# Nanobody variants against a DUF427 protein

The target is a bacterial DUF427 domain-containing protein.

Target sequence: MRASVKGSVVADSNDVIACAGYQYFPTRDVRTEWLEKTARTPDDLKCPHGVQFYDVIIDGDRYARAAWQYEAPLPAMQATAERFGFWRDVEVKP

Starting nanobody, numbered sequentially along the chain: ELQLVESGGGLVQAGGSLTVSCAASGDTISNYLMGWSRQAPGKERELVAEINAEGDASYADTVKGRFTISRDNAKNTLYLQMNSLKPEDTAMYYCAAPRGPSSFSVAGHWGQGTQVTVSG

Folding the sequences together gives this model.
């Protein structure tokens, strides 16, 4: 499973968990040097799972809020703990 | 597109039980994180319960031990069994499937709601 932006691979793993319609990559398989935490919005603060969004930054190009991690997942999302999800500008393919 | 219709609300005495249902159409619920939210007059909508595709469920502290969320993917239907009802449970109950990684309080698929009123 690969997460990429315009051919740049931000994550590549054979240990991905599918949950609630997204693919969750273990932190060890993610280019975390390309991830920058964003300030939590009022809507983010309402998330019961403690969602933290990240910008993906590649060679000065910023892809806003294209990754996330749940910092306090409740049981329904516990399997995603310490993993990154990707969406929007980040394409996730086998 | 996914459409959600809640039913089964009504008037019930305190200490009583009620099951509300959510019929889905236009898409299957099998891959969705599904949930129930409620909104009492003058209050913000709050998440009551959610259930993932594997059947793992989470509950708000105010309903733990009294409410049970379940899903029947073959019938494309979500349920909320409510026991030991209190007047504080009076609210419009909404079925939801959030779009994106944020909470049920943001963009997603929502039904029109079903009213539950607990008297006594």
């Amino acid at each position: 499973m690969r997460a990429s932006v315009k051919g740049s691979v931000v994550a590549d793993s054979n240990d991905v968990i599918a949950c609630a319609g997204y693919q969750y990559f273990p932190t060890r398989d993610v280019r975390t040097e390309w991830l920058e935490k964003t300030a939590r919005t009022p809507d983010d603060l309402k998330c019961p799972h403690g969602v933290q969004f990240y910008d993906v930054i590649i060679d000065g190009d910023r892809y806003a809020r294209a990754a996330w991690q749940y910092e306090a997942p409740l049981p329904a999302m516990q399997a995603t703990a310490e993993r990154f999800g990707f969406w929007r500008d980040v394409e996730v393919k086998p | 597109e996914l459409q959600l219709v809640e039913s089964g609300g009504g008037l019930v005495q305190a200490g009583g039980s009620l099951t509300v249902s959510c019929a889905a159409s236009g898409d299957t619920i099998s891959n969705y994180l599904m949930g129930w939210s409620r909104q009492a007059p003058g209050k913000e909508r709050e998440l009551v319960a959610e259930i993932n595709a594997e059947g793992d469920a989470s509950y708000a502290d105010t309903v733990k031990g009294r409410f049970t969320i379940s899903r029947d993917n073959a019938k494309n239907t979500l349920y909320l069994q409510m026991n030991s009802l209190k007047p504080e449970d009076t609210a419009m109950y909404y079925c939801a499937a959030p779009r994106g990684p944020s909470s049920f309080s943001v963009a997603g698929h929502w039904g029109q709601g079903t009213q539950v009123t607990v008297s006594g």

All structures and binding effects here are computed rather than measured, and may be mistaken.

## 1. Glu50→Tyr and Ser105→Tyr

With Glu50→Tyr in CDR2 and Ser105→Tyr in CDR3, the design is predicted to bind far more weakly than the starting nanobody, which remains the reference. Glu50 hydrogen-bonds to target His49 and rests against Ala76, while Ser105 only grazes target Asp43 and Lys46. The mutant cannot be placed reliably, and neither tyrosine can be singled out.

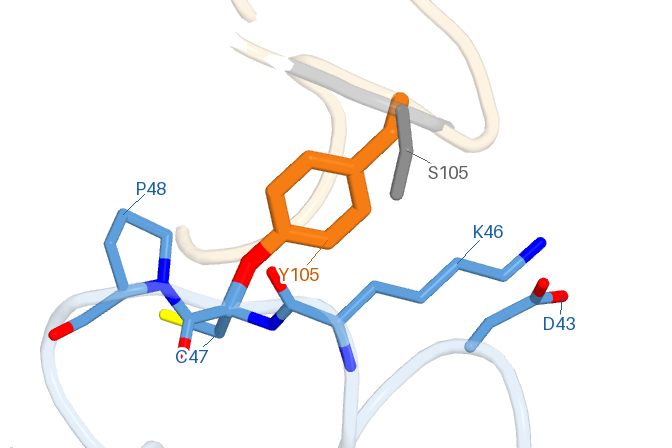
Ser105→Tyr, with the old side chain in gray, the new one in orange, and target Asp43, Lys46, Cys47 and Pro48 in blue. Each close-up shows one of several predicted models, with close polar atoms joined by dashes; the discussion ignores those that don't recur across predictions.

## 2. Ser58→Asn

Ser58→Asn in CDR2 improves the modelled interface, and this design becomes the reference. Like serine, asparagine lies against target Leu74 and hydrogen-bonds to the Ala76 backbone, but it also reaches Pro75. That wider coverage of the target loop may outweigh binder Leu33 losing touch with target Met77.

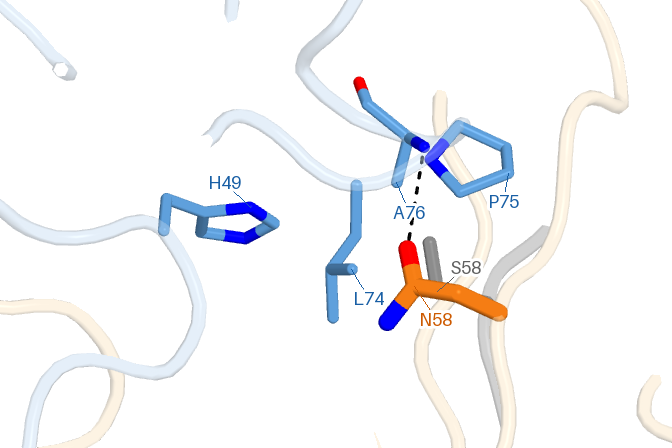
Ser58→Asn beside target His49, Leu74, Pro75 and Ala76.

## 3. Ser102→Leu

Ser102→Leu in CDR3 leaves predicted binding about the same, so the reference stands. Serine's hydrogen bond to target Asp44 gives way to leucine's packing against Asp44 and Phe53. The polar contact lost and the packing gained may roughly cancel.

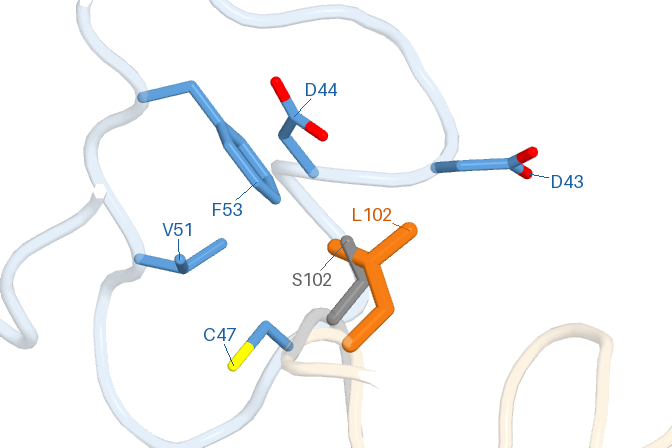
Ser102→Leu among target Asp43, Asp44, Cys47, Val51 and Phe53.

## 4. Leu33→Tyr and Asn58→Arg

Pairing Leu33→Tyr in CDR1 with Asn58→Arg in CDR2 brings a large predicted loss, and neither is kept. In the reference, Leu33 meets target Ala20, and Asn58 fits along the target's Leu74–Ala76 loop. Either larger side chain could crowd its site, but there is no dependable model of the complex to show this.

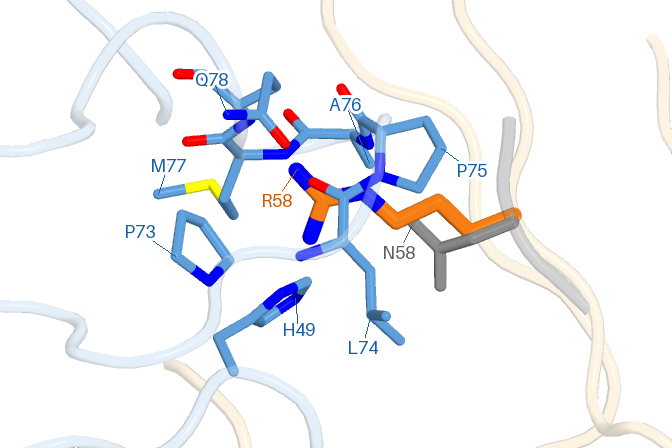
Asn58→Arg, laid onto the reference pose, near target His49, Leu74, Pro75 and Ala76.

## 5. Pro98→Ile and Ser102→Leu

The CDR3 mutations Pro98→Ile and Ser102→Leu together give a better predicted binder, the new reference. Pro98 has no stable target contact, and isoleucine only brushes target Ala20. Position 102 exchanges its hydrogen bond to target Asp44 for nonpolar contact with Phe53 and Trp87. Binder Leu33 shifts from target Ala20 to Met77, binder Val106 meets target Asp43, and binder Pro101 loses its backbone hydrogen bond to target Tyr70.

Leu102 alone is neutral in design 3, so the change at 98 matters, by itself or in partnership. Removing proline's backbone constraint may let the loop seat leucine against the aromatic rings.

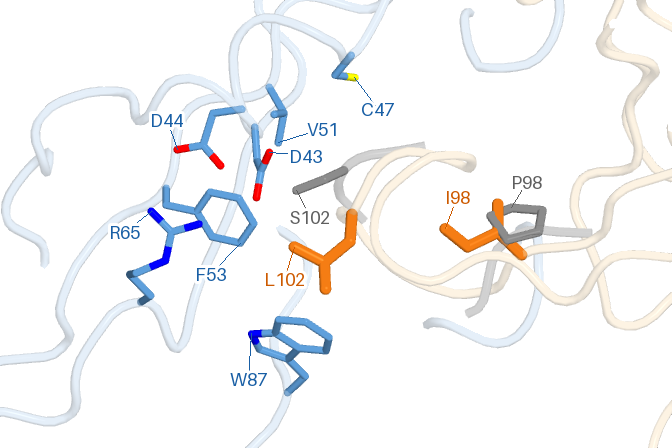
Pro98→Ile and Ser102→Leu, with target residues including Asp44, Phe53 and Trp87.

## 6. Asn31→Ile and Asp56→Asn

Asn31→Ile in CDR1 and Asp56→Asn in CDR2 come out about level in the prediction and are not carried forward. Position 31 still hydrogen-bonds to target Gly21, backbone to backbone, which needs no particular side chain. Position 56 stays at the fringe of target Pro75 and Ala76. Binder Gly100 gains a backbone hydrogen bond with target Ala20, while binder Leu33 leaves target Met77.

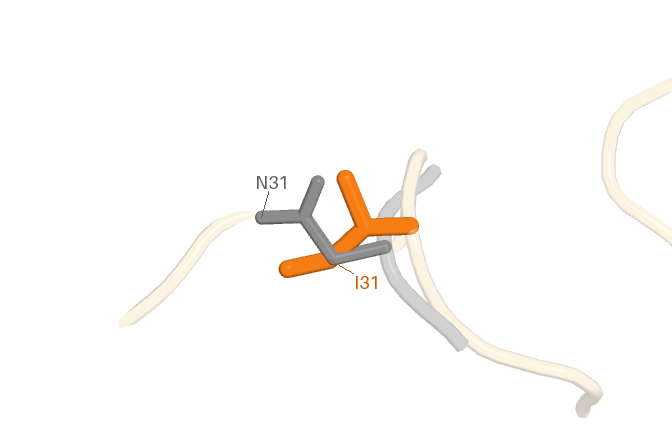
Asn31→Ile, with no target residue near enough to be drawn.

## 7. Ile51→Phe

Ile51→Phe in CDR2 makes a much poorer predicted binder and is dropped. Isoleucine hardly reaches target Ala76, and the mutant's placement is uncertain, so contacts do not explain the result. This position usually faces into the nanobody fold, where a bulky ring might disturb its neighbours Glu50 and Asn52.

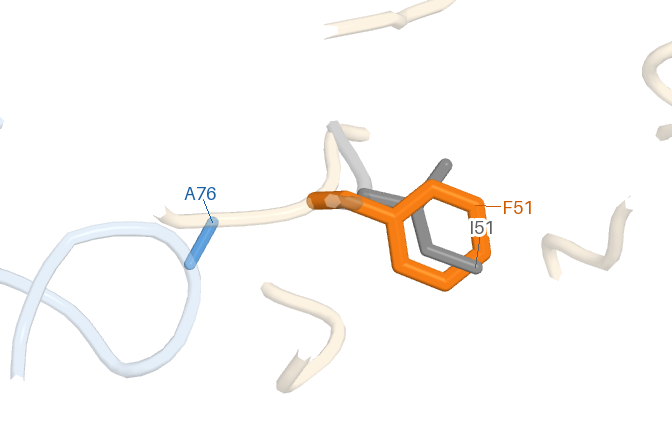
Ile51→Phe, superimposed on the reference pose, with target Ala76.

## 8. Pro101→Tyr and Val106→His

The modelled interface deteriorates sharply with Pro101→Tyr and Val106→His in CDR3, and the reference holds. Tyrosine retains proline's contacts with target Phe53, Trp68 and Trp87, adding packing and a backbone hydrogen bond with Tyr70. Histidine largely gives up valine's contact with target Asp43. Elsewhere, binder Asp56 meets target Pro75, and binder Gly100 hydrogen-bonds to the target's Ala20 backbone. The added contacts may conceal loop strain, though either mutation could be responsible.

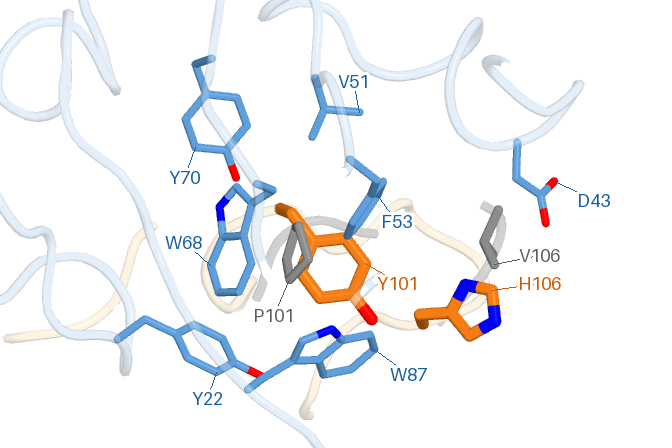
Pro101→Tyr and Val106→His, with target residues including Asp43, Phe53, Trp68, Tyr70 and Trp87.

## 9. Asn52→Ile and Asn58→Phe

With Asn52→Ile and Asn58→Phe in CDR2, the design comes out far behind in the prediction and is set aside. Both asparagines hydrogen-bond to the backbone of target Ala76, which neither hydrophobic side chain can do. That is a plausible cause, although the mutant yields no trustworthy binding geometry.

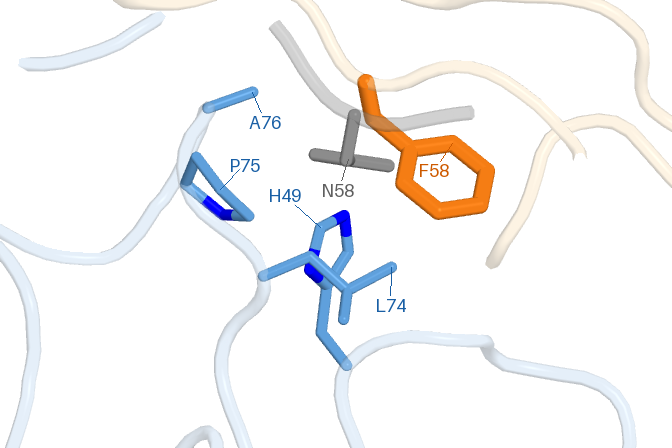
Asn58→Phe with target His49, Leu74, Pro75 and Ala76.

## 10. Ile98→Val

Ile98→Val in CDR3 is a predicted gain and enters the reference. Both residues only skim target Ala20, so the contacts offer no explanation. Valine keeps the branched, nonpolar character with one carbon fewer, and perhaps fits the base of the loop more comfortably.

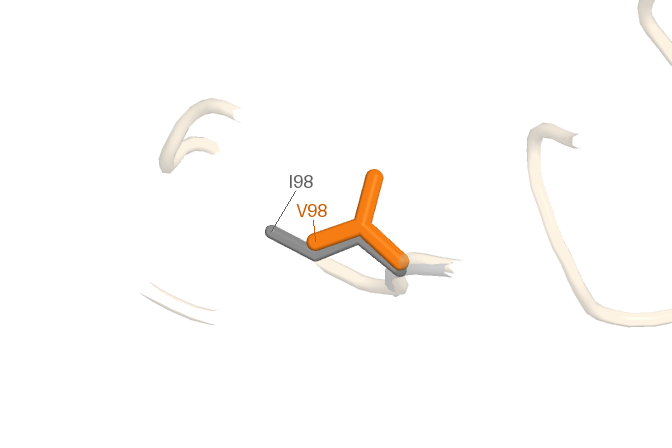
Ile98→Val, with no target residue within drawing range.

## 11. Asn31→Leu and Asn52→Ser

The design carrying Asn31→Leu in CDR1 and Asn52→Ser in CDR2 is predicted to bind more weakly and is not kept. Leu31 preserves the backbone link to target Gly21. Ser52 still touches target Ala76 but lacks asparagine's hydrogen bond, while binder Pro101 regains its bond to target Tyr70. Since position 31 accepts isoleucine in design 6, the shorter side chain at 52 is the likelier cause, though it is not isolated.

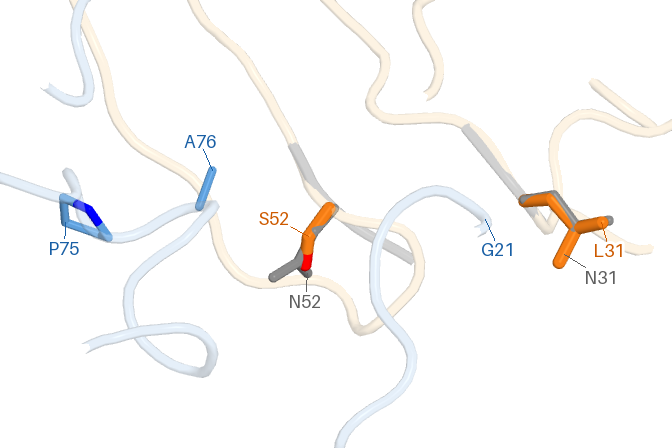
Asn31→Leu and Asn52→Ser with target Gly21, Pro75 and Ala76.

## 12. Ala57→Ser and Pro101→Ala

A large predicted loss follows Ala57→Ser in CDR2 and Pro101→Ala in CDR3, leaving the reference unchanged. Ala57 has only glancing contact with target Pro75, whereas Pro101 nestles among target Phe53, Trp68 and Trp87. Losing proline's ring could cost both packing and rigidity, but the mutant's position is unresolved and Ser57 may contribute.

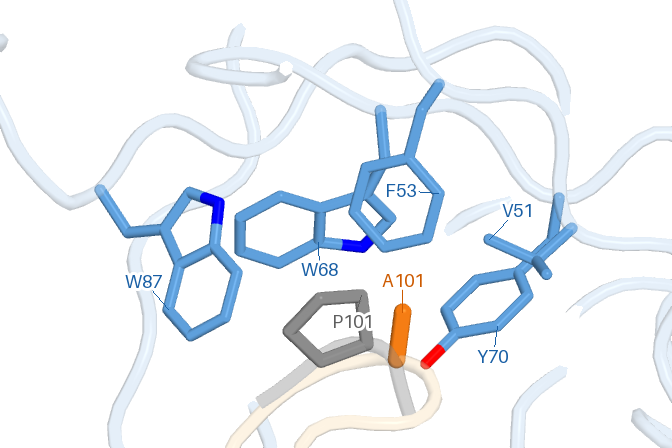
Pro101→Ala among target Val51, Phe53, Trp68, Tyr70 and Trp87.

## 13. Glu50→Val

Glu50→Val in CDR2 falls far behind in the prediction and is discarded. Glutamate touches target Ala76 and hydrogen-bonds to His49; with valine, no convincing complex emerges. Together with design 1, this suggests that the histidine needs a well-positioned polar partner such as the carboxylate.

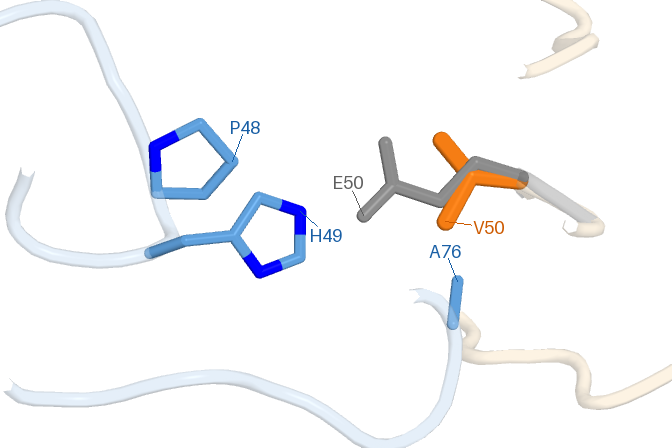
Glu50→Val, overlaid on the reference pose, with target Pro48, His49 and Ala76.

## 14. Asn52→Glu

With Asn52→Glu in CDR2, the nanobody is predicted to bind much more weakly, so asparagine stays. Asn52 sits against target Ala76 and hydrogen-bonds to its backbone, while the mutant's contacts cannot be assigned reliably. Glutamate is longer, charged and lacks the amide's hydrogen-bond donor, any of which could spoil that fit.

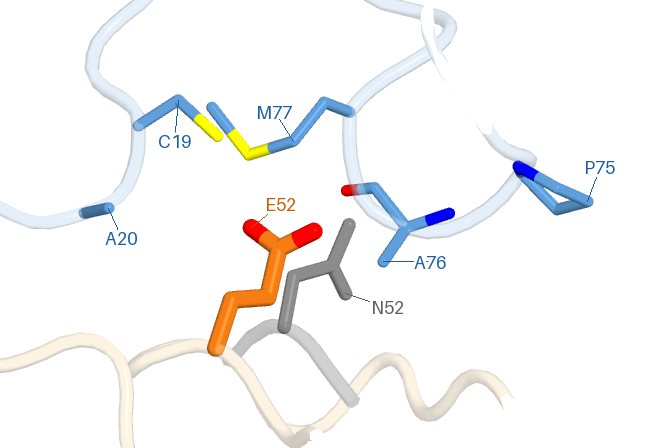
Asn52→Glu near target Cys19, Ala20, Pro75, Ala76 and Met77.

## 15. Asn52→Gly and Leu102→Tyr

Combining Asn52→Gly in CDR2 with Leu102→Tyr in CDR3 yields a poorer predicted binder, and the reference stands. Glycine loses the hydrogen bond and most of the contact with target Ala76. Tyrosine keeps leucine's partners, target Phe53 and Trp87, and binder Val106 gains contact with target Lys46. The missing amide would fit the other results at 52, but tyrosine's share is unknown.

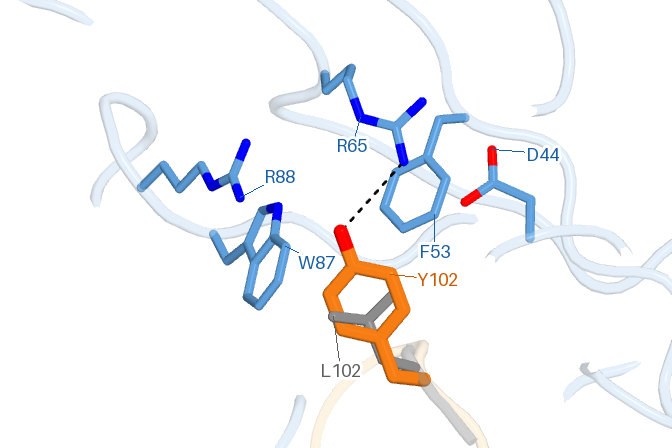
Leu102→Tyr with target Asp44, Phe53, Arg65, Trp87 and Arg88.

## 16. Pro101→Trp

On Pro101→Trp in CDR3, the modelled interface deteriorates greatly, and proline is retained. Tryptophan lies against target Cys47, Pro48 and His49 instead of Phe53, Trp68 and Trp87. Binder Arg99 and Leu102 pick up target Tyr22 and Trp68 respectively, and binder Val106 loses target Asp43. The aromatic pocket seems too tight for tryptophan, forcing the loop to rearrange.

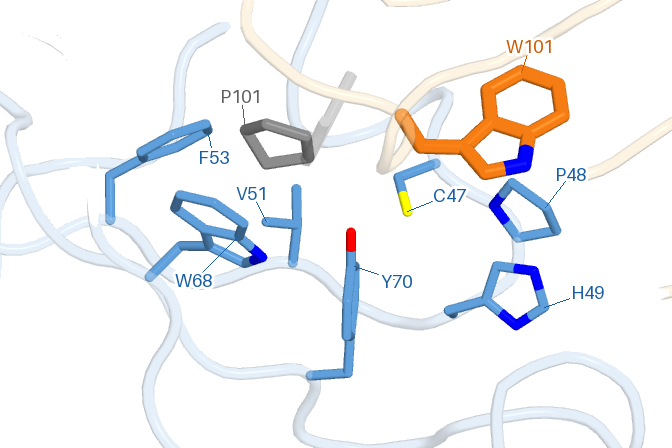
Pro101→Trp, with target residues including Cys47, Pro48, His49, Phe53 and Trp68.

## 17. Ser103→Gln

Ser103→Gln in CDR3 produces a large predicted loss and is not adopted. Serine sits lightly by target Lys46 and Cys47, whereas glutamine presses against Pro48 and His49. Binder framework residue Leu47 also meets target Pro48, and binder Pro101 hydrogen-bonds to target Tyr70, but binder Leu102 parts from target Trp87. Making room for glutamine may pull the loop out of its preferred seat.

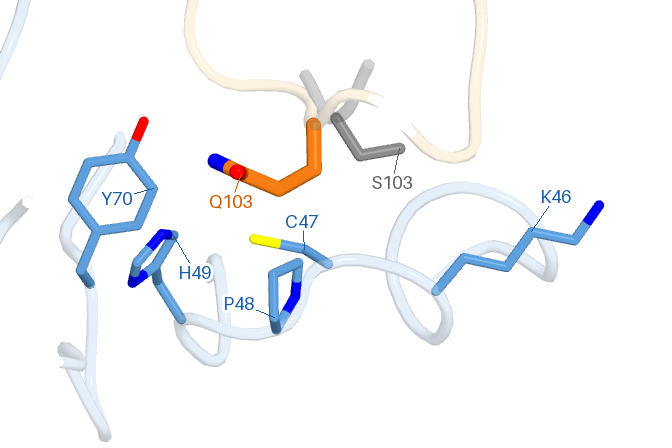
Ser103→Gln beside target Lys46, Cys47, Pro48, His49 and Tyr70.

## 18. Leu102→Asp

Leu102→Asp in CDR3 comes out behind in the prediction, so leucine remains. Aspartate keeps contact with target Trp87 and forms a salt bridge with Arg88, but loses Phe53. Binder Leu47 and Phe104 gain contacts around target Pro48, while binder Glu50 and Val106 lose their packing with target Ala76 and Asp43 respectively. The charge pair apparently fails to repay the lost nonpolar contact and the shifted fit.

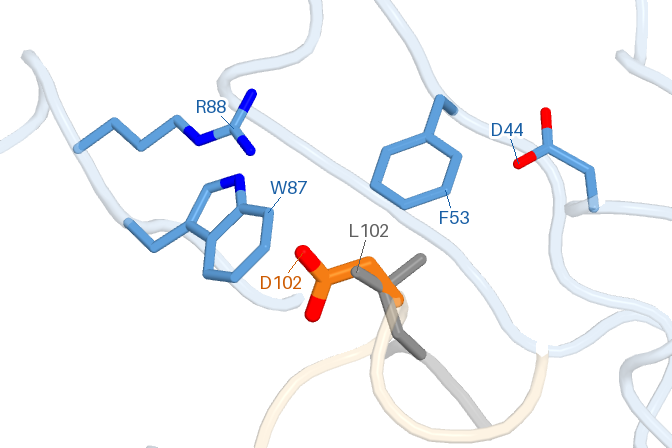
Leu102→Asp with target Asp44, Phe53, Trp87 and Arg88.

## 19. Gly100→Ile

Gly100→Ile in CDR3 gives a far poorer predicted binder and is left out. Isoleucine touches target Trp87, but glycine's backbone hydrogen bond to target Tyr70 disappears. Glycine may permit a turn or a close approach that a branched side chain prevents.

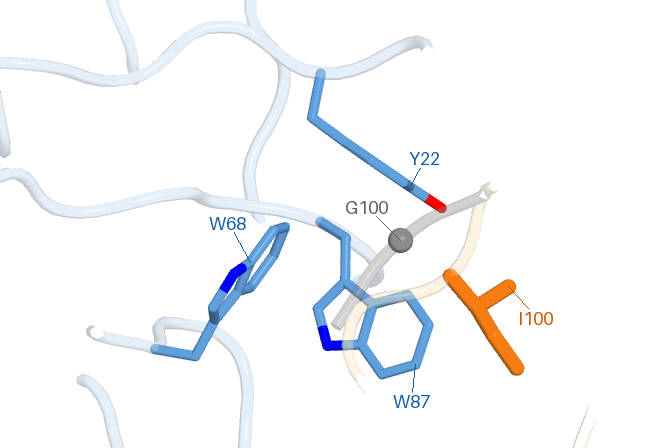
Gly100→Ile near target Tyr22, Trp68 and Trp87.

## The final design

Design 10 is the best predicted binder of the series. It differs from the start by Ser58→Asn, Pro98→Val and Ser102→Leu, and is predicted to bind far more tightly, with a confidently modelled interface.

Final sequence: ELQLVESGGGLVQAGGSLTVSCAASGDTISNYLMGWSRQAPGKERELVAEINAEGDANYADTVKGRFTISRDNAKNTLYLQMNSLKPEDTAMYYCAAVRGPLSFSVAGHWGQGTQVTVSG

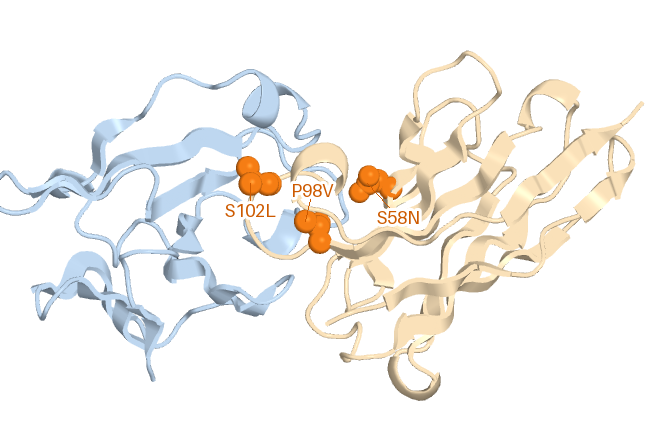
The whole final complex, with the target in pale blue, the binder in pale orange and the side chains that differ from the start as orange spheres.

## What this target wants from a binder

In CDR2, the predictions favor polar side chains of the appropriate reach: Glu50 for target His49, and Asn52 and Asn58 for the backbone of target Ala76, with Asn58 also covering Leu74 and Pro75. Every design that replaces Glu50, Asn52 or Asn58 is predicted to bind more weakly, although several carry a second mutation.

In CDR3, they favor a compact, nonpolar tip against the target's aromatic patch. Binder Gly100 offers its backbone to target Tyr70, Pro101 fits among target Phe53, Trp68 and Trp87, and Leu102 covers target Phe53 and Trp87. Valine is the preferred residue tried at 98, probably through loop shape. At the edges, binder Val106 rests on target Asp43, and position 31 appears tolerant, reaching target Gly21 through its backbone.

The predictions argue against extra bulk at binder positions 51, 100, 101 and 103, and against a negative charge at 52 or 102. They favor preserving the CDR2 hydrogen bonds and the fit of the CDR3 tip over adding contacts that disturb either.